Client: My target is a DUF5133 domain-containing protein from Streptomyces: MITPQPQILRALLARYADARIMQFENDTAANRSVLDDIAYTLCVTTGTCGIEEALATADDFLAGQQRAARAPRLSAPDTTPVSPTLAA

My antibody Fv, numbered sequentially along each chain, heavy (HC) and light (LC): VH: QVQLQQSGPRLVRPSQTLSLTCAISGDSVMSTGYADSWIRQSPSRGLEWLGRTYYRSSWNNDYAVSVKSRITVNPDTSRNQFTLQLNSVTPEDTALYYCAREIIAYRNYGVFYWGQGTLVTVSS VL: QSALTQPASVSGSPGQSITISCTGTSSDIGGRDSVSWYQQHPDKAPKVLLYDVSKRLSGVSSRFSGSKSGNTASLTISGLQAEDQADYHCSSETDSNLYVFGGGTKLTVL

Backbone model:
């Protein structure tokens, strides 16, 4: 089971996207290996067996965090950075 | 290397359904780091994002509000393609249609791969 | 009718700097850091230059820079060159997880 800090999970997902962009820019075995390494880290962090499941689990976790953080809409929360989520 | 390949120009009559196909080579239409989308371009409206399909636990779709009632984007994993269907076309749907591939993670990072475009003319 | 507003045209002389604006709302550019910029030469598909407001792809000259303030994103091209003459498009995610483009800007190098 995973319970990572939302900021840590968002940072890993940003690294995954950057690795995809590196592969787009230069499609090499080395850049594919970088992508694979980050995908593995995402799997470990989410407690999943593959990148598809890792991304889906991350989506659900961040959507749950967004809803929990927004449930009391009456107060402006916080000074912590709020990153965009797939759920927005 | 990922490439997106579209068929040649189309002429479609008003009220008919526009159907376009985009073939993907070098990667799978199911590849979880991407969404596959349709974007059209006309002199009057510029680039217009229409919608996308992507696999994340199951197949998902997002459609632009302006075409949501008429559009379907479907994957075809057996031929490694994805399709656009746009129902009830009018001359306002005349445009150059691109298939494209977005890089995604928990959000969209932009449109990185573009097909060559298919000119679609809607005329009687 | 474009979701994001760009000037229809901009011009400059070789060696000068120009800026192309892209204005949206708090529901897209203002609320997201997902602005991308695309260059399109005649009869070619667009190609991505920048993503996430200011991040350049490695093959893109440092003459191209991006920024945003409030609901307006900007692409700045310094040291303008003849090959920079093209159409430029901005894009953003929306808070409904859709994607939108600007109307496009034709850059003429005089």
């Amino acid at each position: 089971m995973i319970t990572p800090q939302p900021q840590i999970l968002r940072a890993l997902l940003a690294r995954y996207a950057d690795a995809r962009i590196m592969q787009f820019e230069n499609d090499t075995a080395a850049n594919r290996s970088v992508l694979d390494d980050i995908a593995y880290t995402l799997c470990v962090t989410t407690g999943t067996c593959g990148i598809e499941e890792a991304l889906a689990t991350a989506d659900d976790f961040l959507a749950g965090q967004q809803r929990a953080a927004r449930a009391p809409r009456l107060s402006a929360p916080d000074t912590t950075p709020v990153s965009p989520t797939l759920a927005a | 290397q990922v490439q997106l390949q579209q068929s040649g120009p189309r002429l479609v009559r008003p009220s008919q359904t526009l159907s376009l196909t985009c073939a993907i080579s070098g990667d799978s239409v199911m590849s979880t780091g991407y969404a596959d989308s349709w974007i059209r371009q006309s002199p009057s409206r510029g680039l217009e994002w229409l919608g996308r399909t992507y696999y994340r636990s199951s197949w998902n779709n997002d459609y632009a509000v302006s075409v949501k009632s008429r559009i379907t984007v479907n994957p075809d994993t057996s031929r490694n393609q994805f399709t656009l269907q746009l129902n009830s076309v009018t001359p306002e749907d005349t445009a150059l249609y691109y298939c494209a591939r977005e890089i995604i993670a928990y959000r969209n990072y932009g449109v990185f791969y573009w097909g060559q475009g298919t000119l679609v003319t809607v005329s009687s | 009718q474009s979701a994001l507003t760009q000037p229809a045209s901009v011009s400059g002389s070789p060696g000068q700097s120009i800026t192309i604006s892209c204005t949206g709302t708090s529901s897209d550019i203002g609320g997201r850091d997902s602005v991308s910029w695309y260059q399109q030469h005649p009869d070619k598909a667009p190609k991505v230059l920048l993503y996430d407001v200011s991040k350049r792809l490695s093959g893109v000259s440092s003459r191209f820079s991006g920024s945003k303030s409030g609901n307006t994103a900007s692409l700045t091209i310094s040291g303008l060159q003849a090959e920079d003459q093209a159409d430029y498009h901005c894009s953003s995610e929306t808070d409904s997880n859709l994607y939108v483009f600007g109307g496009g800007t034709k850059l003429t190098v005089l």

Consultant: All structures and binding effects here come from computation rather than measurement.

Client: HC Ala105 sits against target Leu13. Briefly, how does HC A105R change binding?

Consultant: It sharply erodes predicted binding. No reliable pose emerges, perhaps because long, charged arginine cannot fit where a methyl group meets leucine.

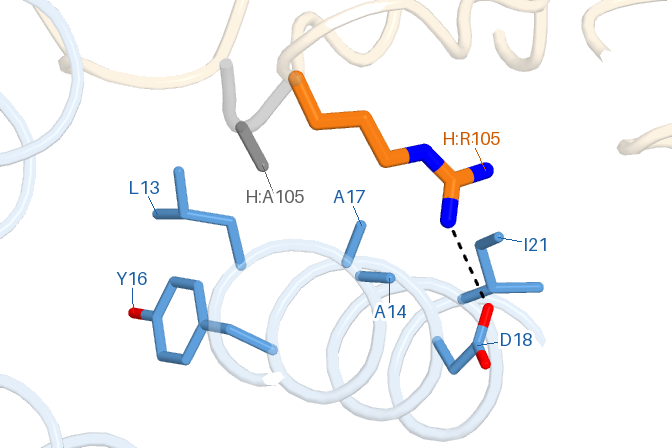
HC A105R near target Leu13 and Ala17, with the old side chain gray, the new orange and target residues blue. Only one of the repeated predictions is pictured each time, with dashes for its possible hydrogen bonds; a bond that most other predictions lack is treated as absent in the text.

Client: HC Tyr34 rests on target Arg20. What would you anticipate from HC Y34F?

Consultant: A predicted improvement, so it enters the parent sequence. The ring keeps that contact in a shifted pose, suggesting the hydroxyl is unnecessary and possibly costly to shield from water.

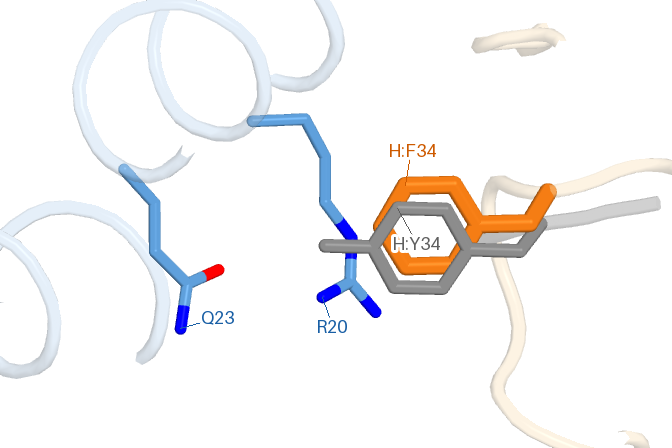
HC Y34F beside target Arg20 and Gln23.

Client: HC Asn108 has no stable contact, while LC Tyr51 meets target Ile21. After HC N108F + LC Y51I, how well does this mutant bind?

Consultant: Probably far less well, and its placement is uncertain. Losing the aromatic cover on target Ile21 may matter, but the mutations' effects cannot be separated.

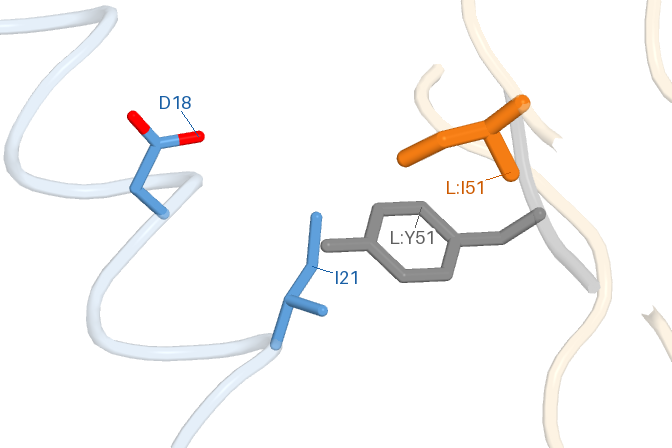
LC Y51I with target Asp18 and Ile21.

Client: HC Ile103 nestles among target Ala17, Arg20 and Ile21; LC Lys55 grazes target Asp18. Would ordering HC I103M + LC K55H give me a better binder?

Consultant: No, a much worse one is predicted, without a dependable pose. Flexible methionine might fit poorly, or losing positive charge near the aspartate might hurt.

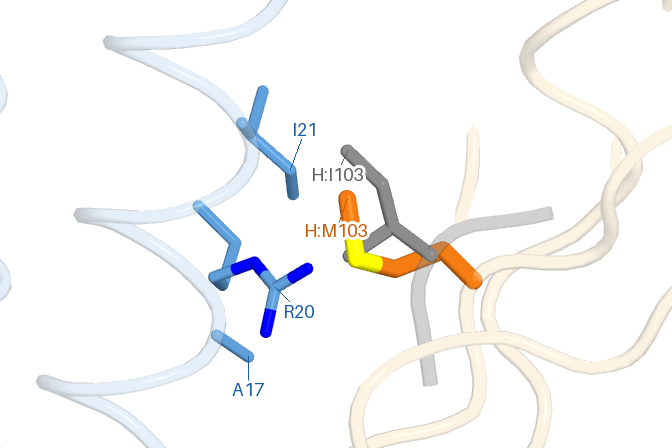
HC I103M among target Ala17, Arg20 and Ile21.

Client: How does HC I103V alone, amid those same three target residues, change binding?

Consultant: It weakens modelled binding. Valine keeps target Ala17 and Ile21 but misses Arg20, and LC Val48 leaves target Phe24. Isoleucine's extra carbon apparently supplies useful reach.

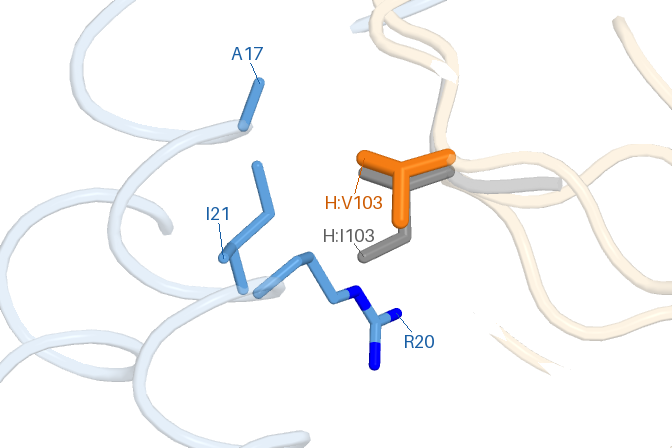
HC I103V among target Ala17, Arg20 and Ile21.

Client: HC Ser31 and Ser57 brush target Arg20 and Ala56, respectively. What do you expect from HC S31G + S57G?

Consultant: A computed improvement, and both join the parent sequence. HC Gly31 makes no lasting contact, HC Gly57 skims target Glu52 and Ala56, and HC Thr32 gains a hydrogen bond to target Arg20. Either glycine may help the loops settle by allowing more backbone angles.

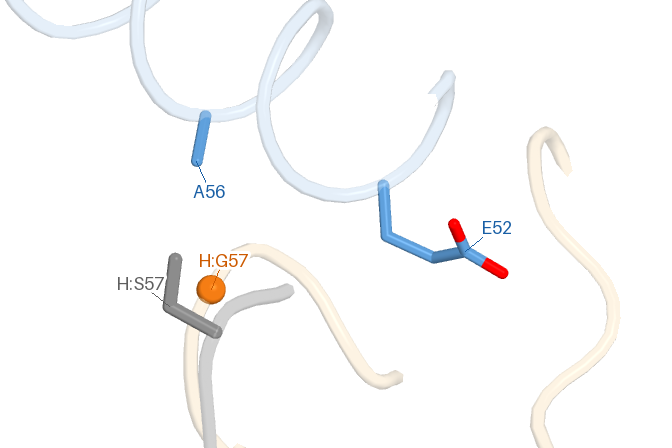
HC S57G near target Glu52 and Ala56.

Client: HC Phe112 lies against target Ile21 and Phe24. How well does HC F112G bind?

Consultant: Probably much less well. Glycine holds neither residue, and HC Ile103 and LC Val48 also lose contacts. New packing elsewhere apparently cannot replace the ring on this hydrophobic patch.

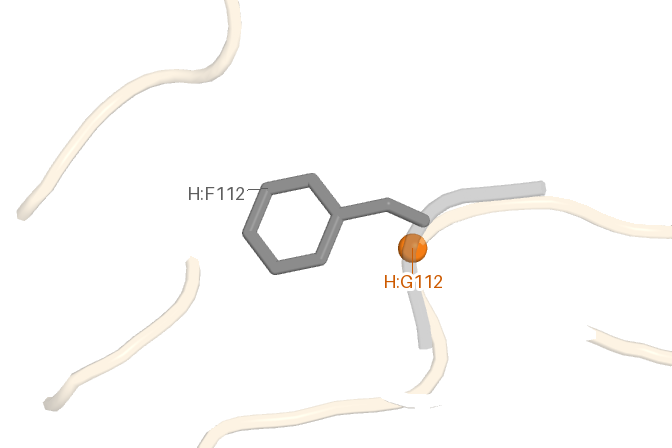
HC F112G, with the old binder overlaid on the new pose and no target residue close enough to draw.

Client: HC Thr32 hydrogen-bonds to target Tyr16 and Arg20 and touches Ile51 and Glu52. Would HC T32N give me a better binder?

Consultant: Yes, by prediction, so this becomes the parent sequence. Asparagine retains the backbone hydrogen bonds and packing, drops threonine's other hydrogen bonds, and adds target Leu55. The broader fit may outweigh the lost bonds.

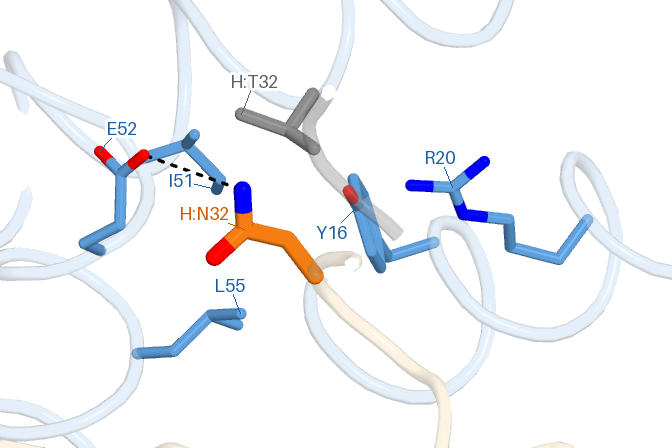
HC T32N amid target Tyr16, Arg20, Ile51, Glu52 and Leu55.

Client: HC Arg107 just reaches target Ala76, and LC Tyr51 covers target Ile21. What does HC R107S + LC Y51Q do to binding?

Consultant: It greatly reduces predicted binding. Serine has no persistent contact, glutamine only grazes target Ile21, and HC Tyr106 loses target Leu13 as the pose moves. Both mutants replacing LC Tyr51 fare badly, hinting that its ring matters, though neither isolates it.

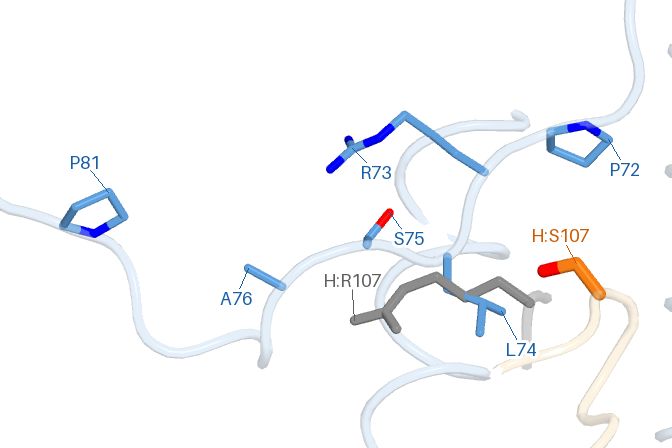
HC R107S near target Arg73, Leu74 and Ala76.

Client: HC Tyr113 leans on target Phe24. What outcome would you anticipate for HC Y113N?

Consultant: A predicted decline. Asparagine still meets target Phe24, but LC Val48 no longer does, and HC Asp27 loses its salt bridge to target Arg20. Tyrosine may steady the wider pose.

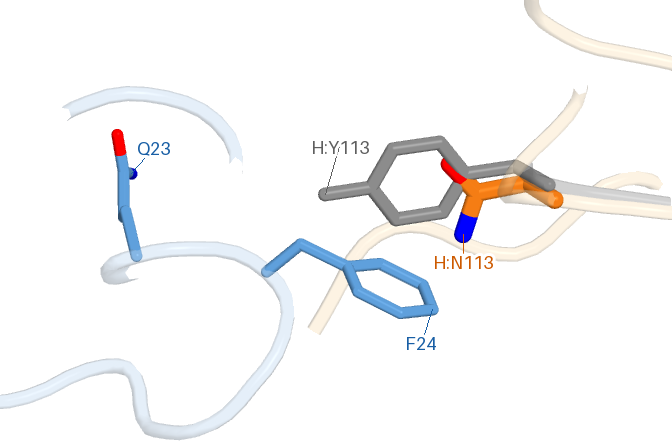
HC Y113N beside target Gln23 and Phe24.

Client: HC Ile104 contacts target Leu74, and HC Phe112 spans target Ile21 and Phe24. After HC I104L + F112L, how is binding?

Consultant: Probably far weaker, in a different pose. HC Leu104 loses its hold, and HC Leu112 keeps only target Ile21. Shape seems to matter beyond hydrophobicity, though either mutation could be responsible.

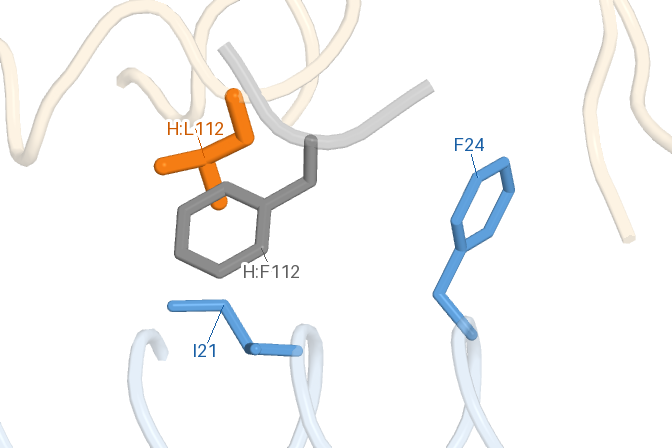
HC F112L with target Ile21 and Phe24.

Client: HC Gly26 lightly touches target Arg32, as HC Gly57 does target Glu52 and Ala56. Would ordering HC G26V + G57K improve my binder?

Consultant: No, expect a worse one. Valine's contact stays marginal, while lysine meets target Ala56 and forms a salt bridge with Asp60. However, HC Asp27 loses its bridge to target Arg20 and HC Asn32 leaves target Leu55, perhaps because less flexible loops sit differently.

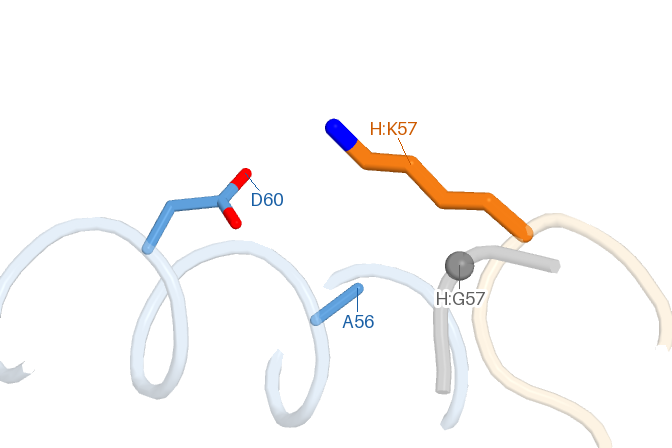
HC G57K near target Ala56 and Asp60.

Client: LC Glu93 skims target Leu74. How does LC E93M affect binding?

Consultant: It lowers computed binding. Methionine finds no consistent partner and the pose shifts; the contacts do not really explain the decline.

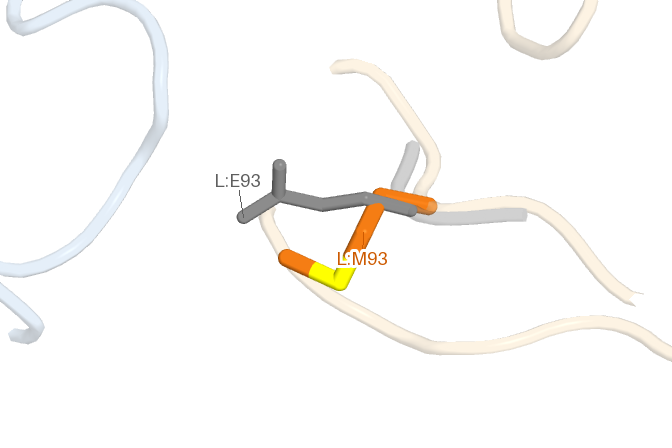
LC E93M, with the old binder overlaid on the new pose and no target residue near enough to show.

Client: HC Gly33 brushes target Tyr16 and Leu55, while LC Arg32 has no regular partner. What would you expect from HC G33S + LC R32Y?

Consultant: A modelled decline. Serine touches target Tyr16 and hydrogen-bonds to Arg20, and tyrosine reaches target Arg73. Yet HC Asn32 loses its backbone hydrogen bonds and HC Ile103 leaves target Ala17, so the additions may displace better interactions.

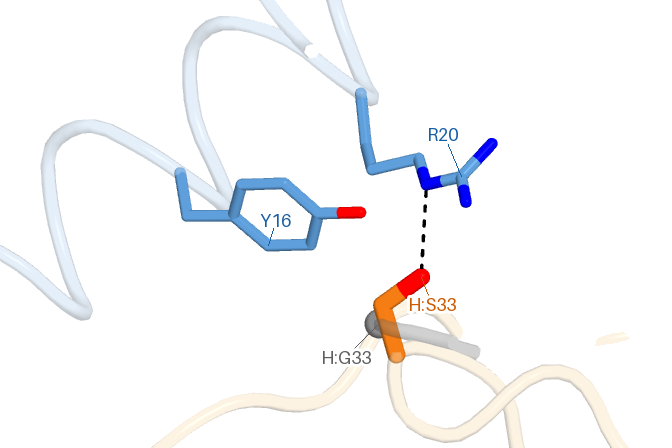
HC G33S beside target Tyr16 and Arg20.

Client: HC Tyr113 contacts target Phe24, and LC Ser58 hydrogen-bonds to target Glu25. How well does HC Y113F + LC S58K bind?

Consultant: Probably much less well. Phenylalanine keeps its contact, and lysine lies against target Glu25, retaining only the backbone hydrogen bond. HC Asp27 again loses its salt bridge. Either missing hydroxyl could matter.

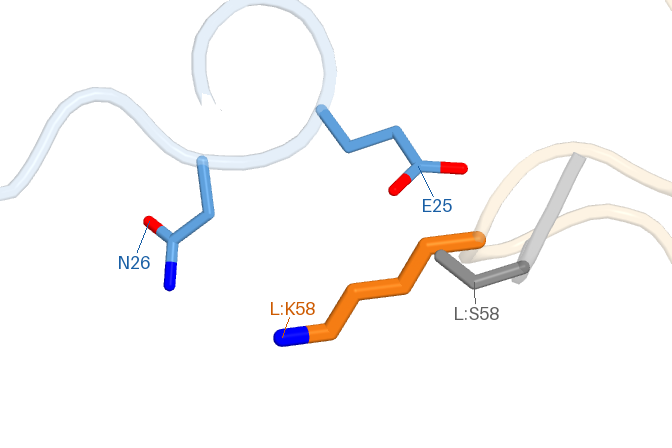
LC S58K near target Glu25 and Asn26.

Client: Which design is best overall?

Consultant: HC S31G + T32N + Y34F + S57G, predicted to bind far better than the start: VH: QVQLQQSGPRLVRPSQTLSLTCAISGDSVMGNGFADSWIRQSPSRGLEWLGRTYYRGSWNNDYAVSVKSRITVNPDTSRNQFTLQLNSVTPEDTALYYCAREIIAYRNYGVFYWGQGTLVTVSS VL: QSALTQPASVSGSPGQSITISCTGTSSDIGGRDSVSWYQQHPDKAPKVLLYDVSKRLSGVSSRFSGSKSGNTASLTISGLQAEDQADYHCSSETDSNLYVFGGGTKLTVL

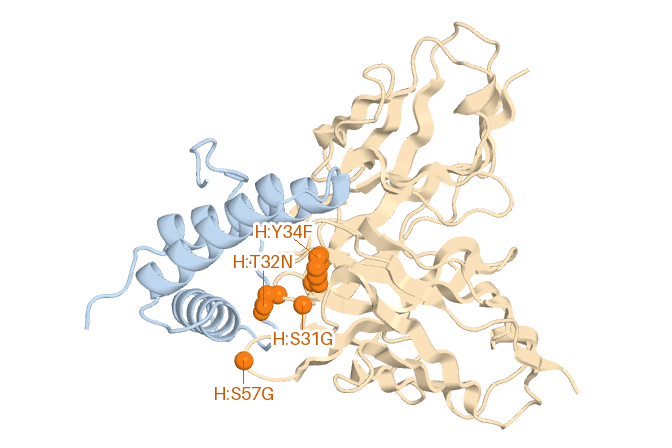
The final complex, with the target pale blue, the binder pale orange and changed side chains as orange spheres.

Client: What does this target want from a binder?

Consultant: The predictions favor close-fitting nonpolar groups along its helix: small HC Ala105 and aromatic HC Tyr106 at target Leu13, branched HC Ile103 across target Ala17, Arg20 and Ile21, and the rings of HC Phe112, HC Tyr113 and LC Tyr51 around target Ile21 and Phe24.

They favor surrounding target Arg20 with HC Phe34's ring, HC Asp27's charge and HC Asn32's backbone hydrogen bonds. Elsewhere, basic HC Arg56 pairs with target Asp59, and small, polar LC Ser58 with target Glu25. Glycines at HC 31 and 57 are favored together.

They argue against a bulky charge at HC 105, trimming the central hydrophobic side chains, and adding new contacts at the expense of the network around target Arg20.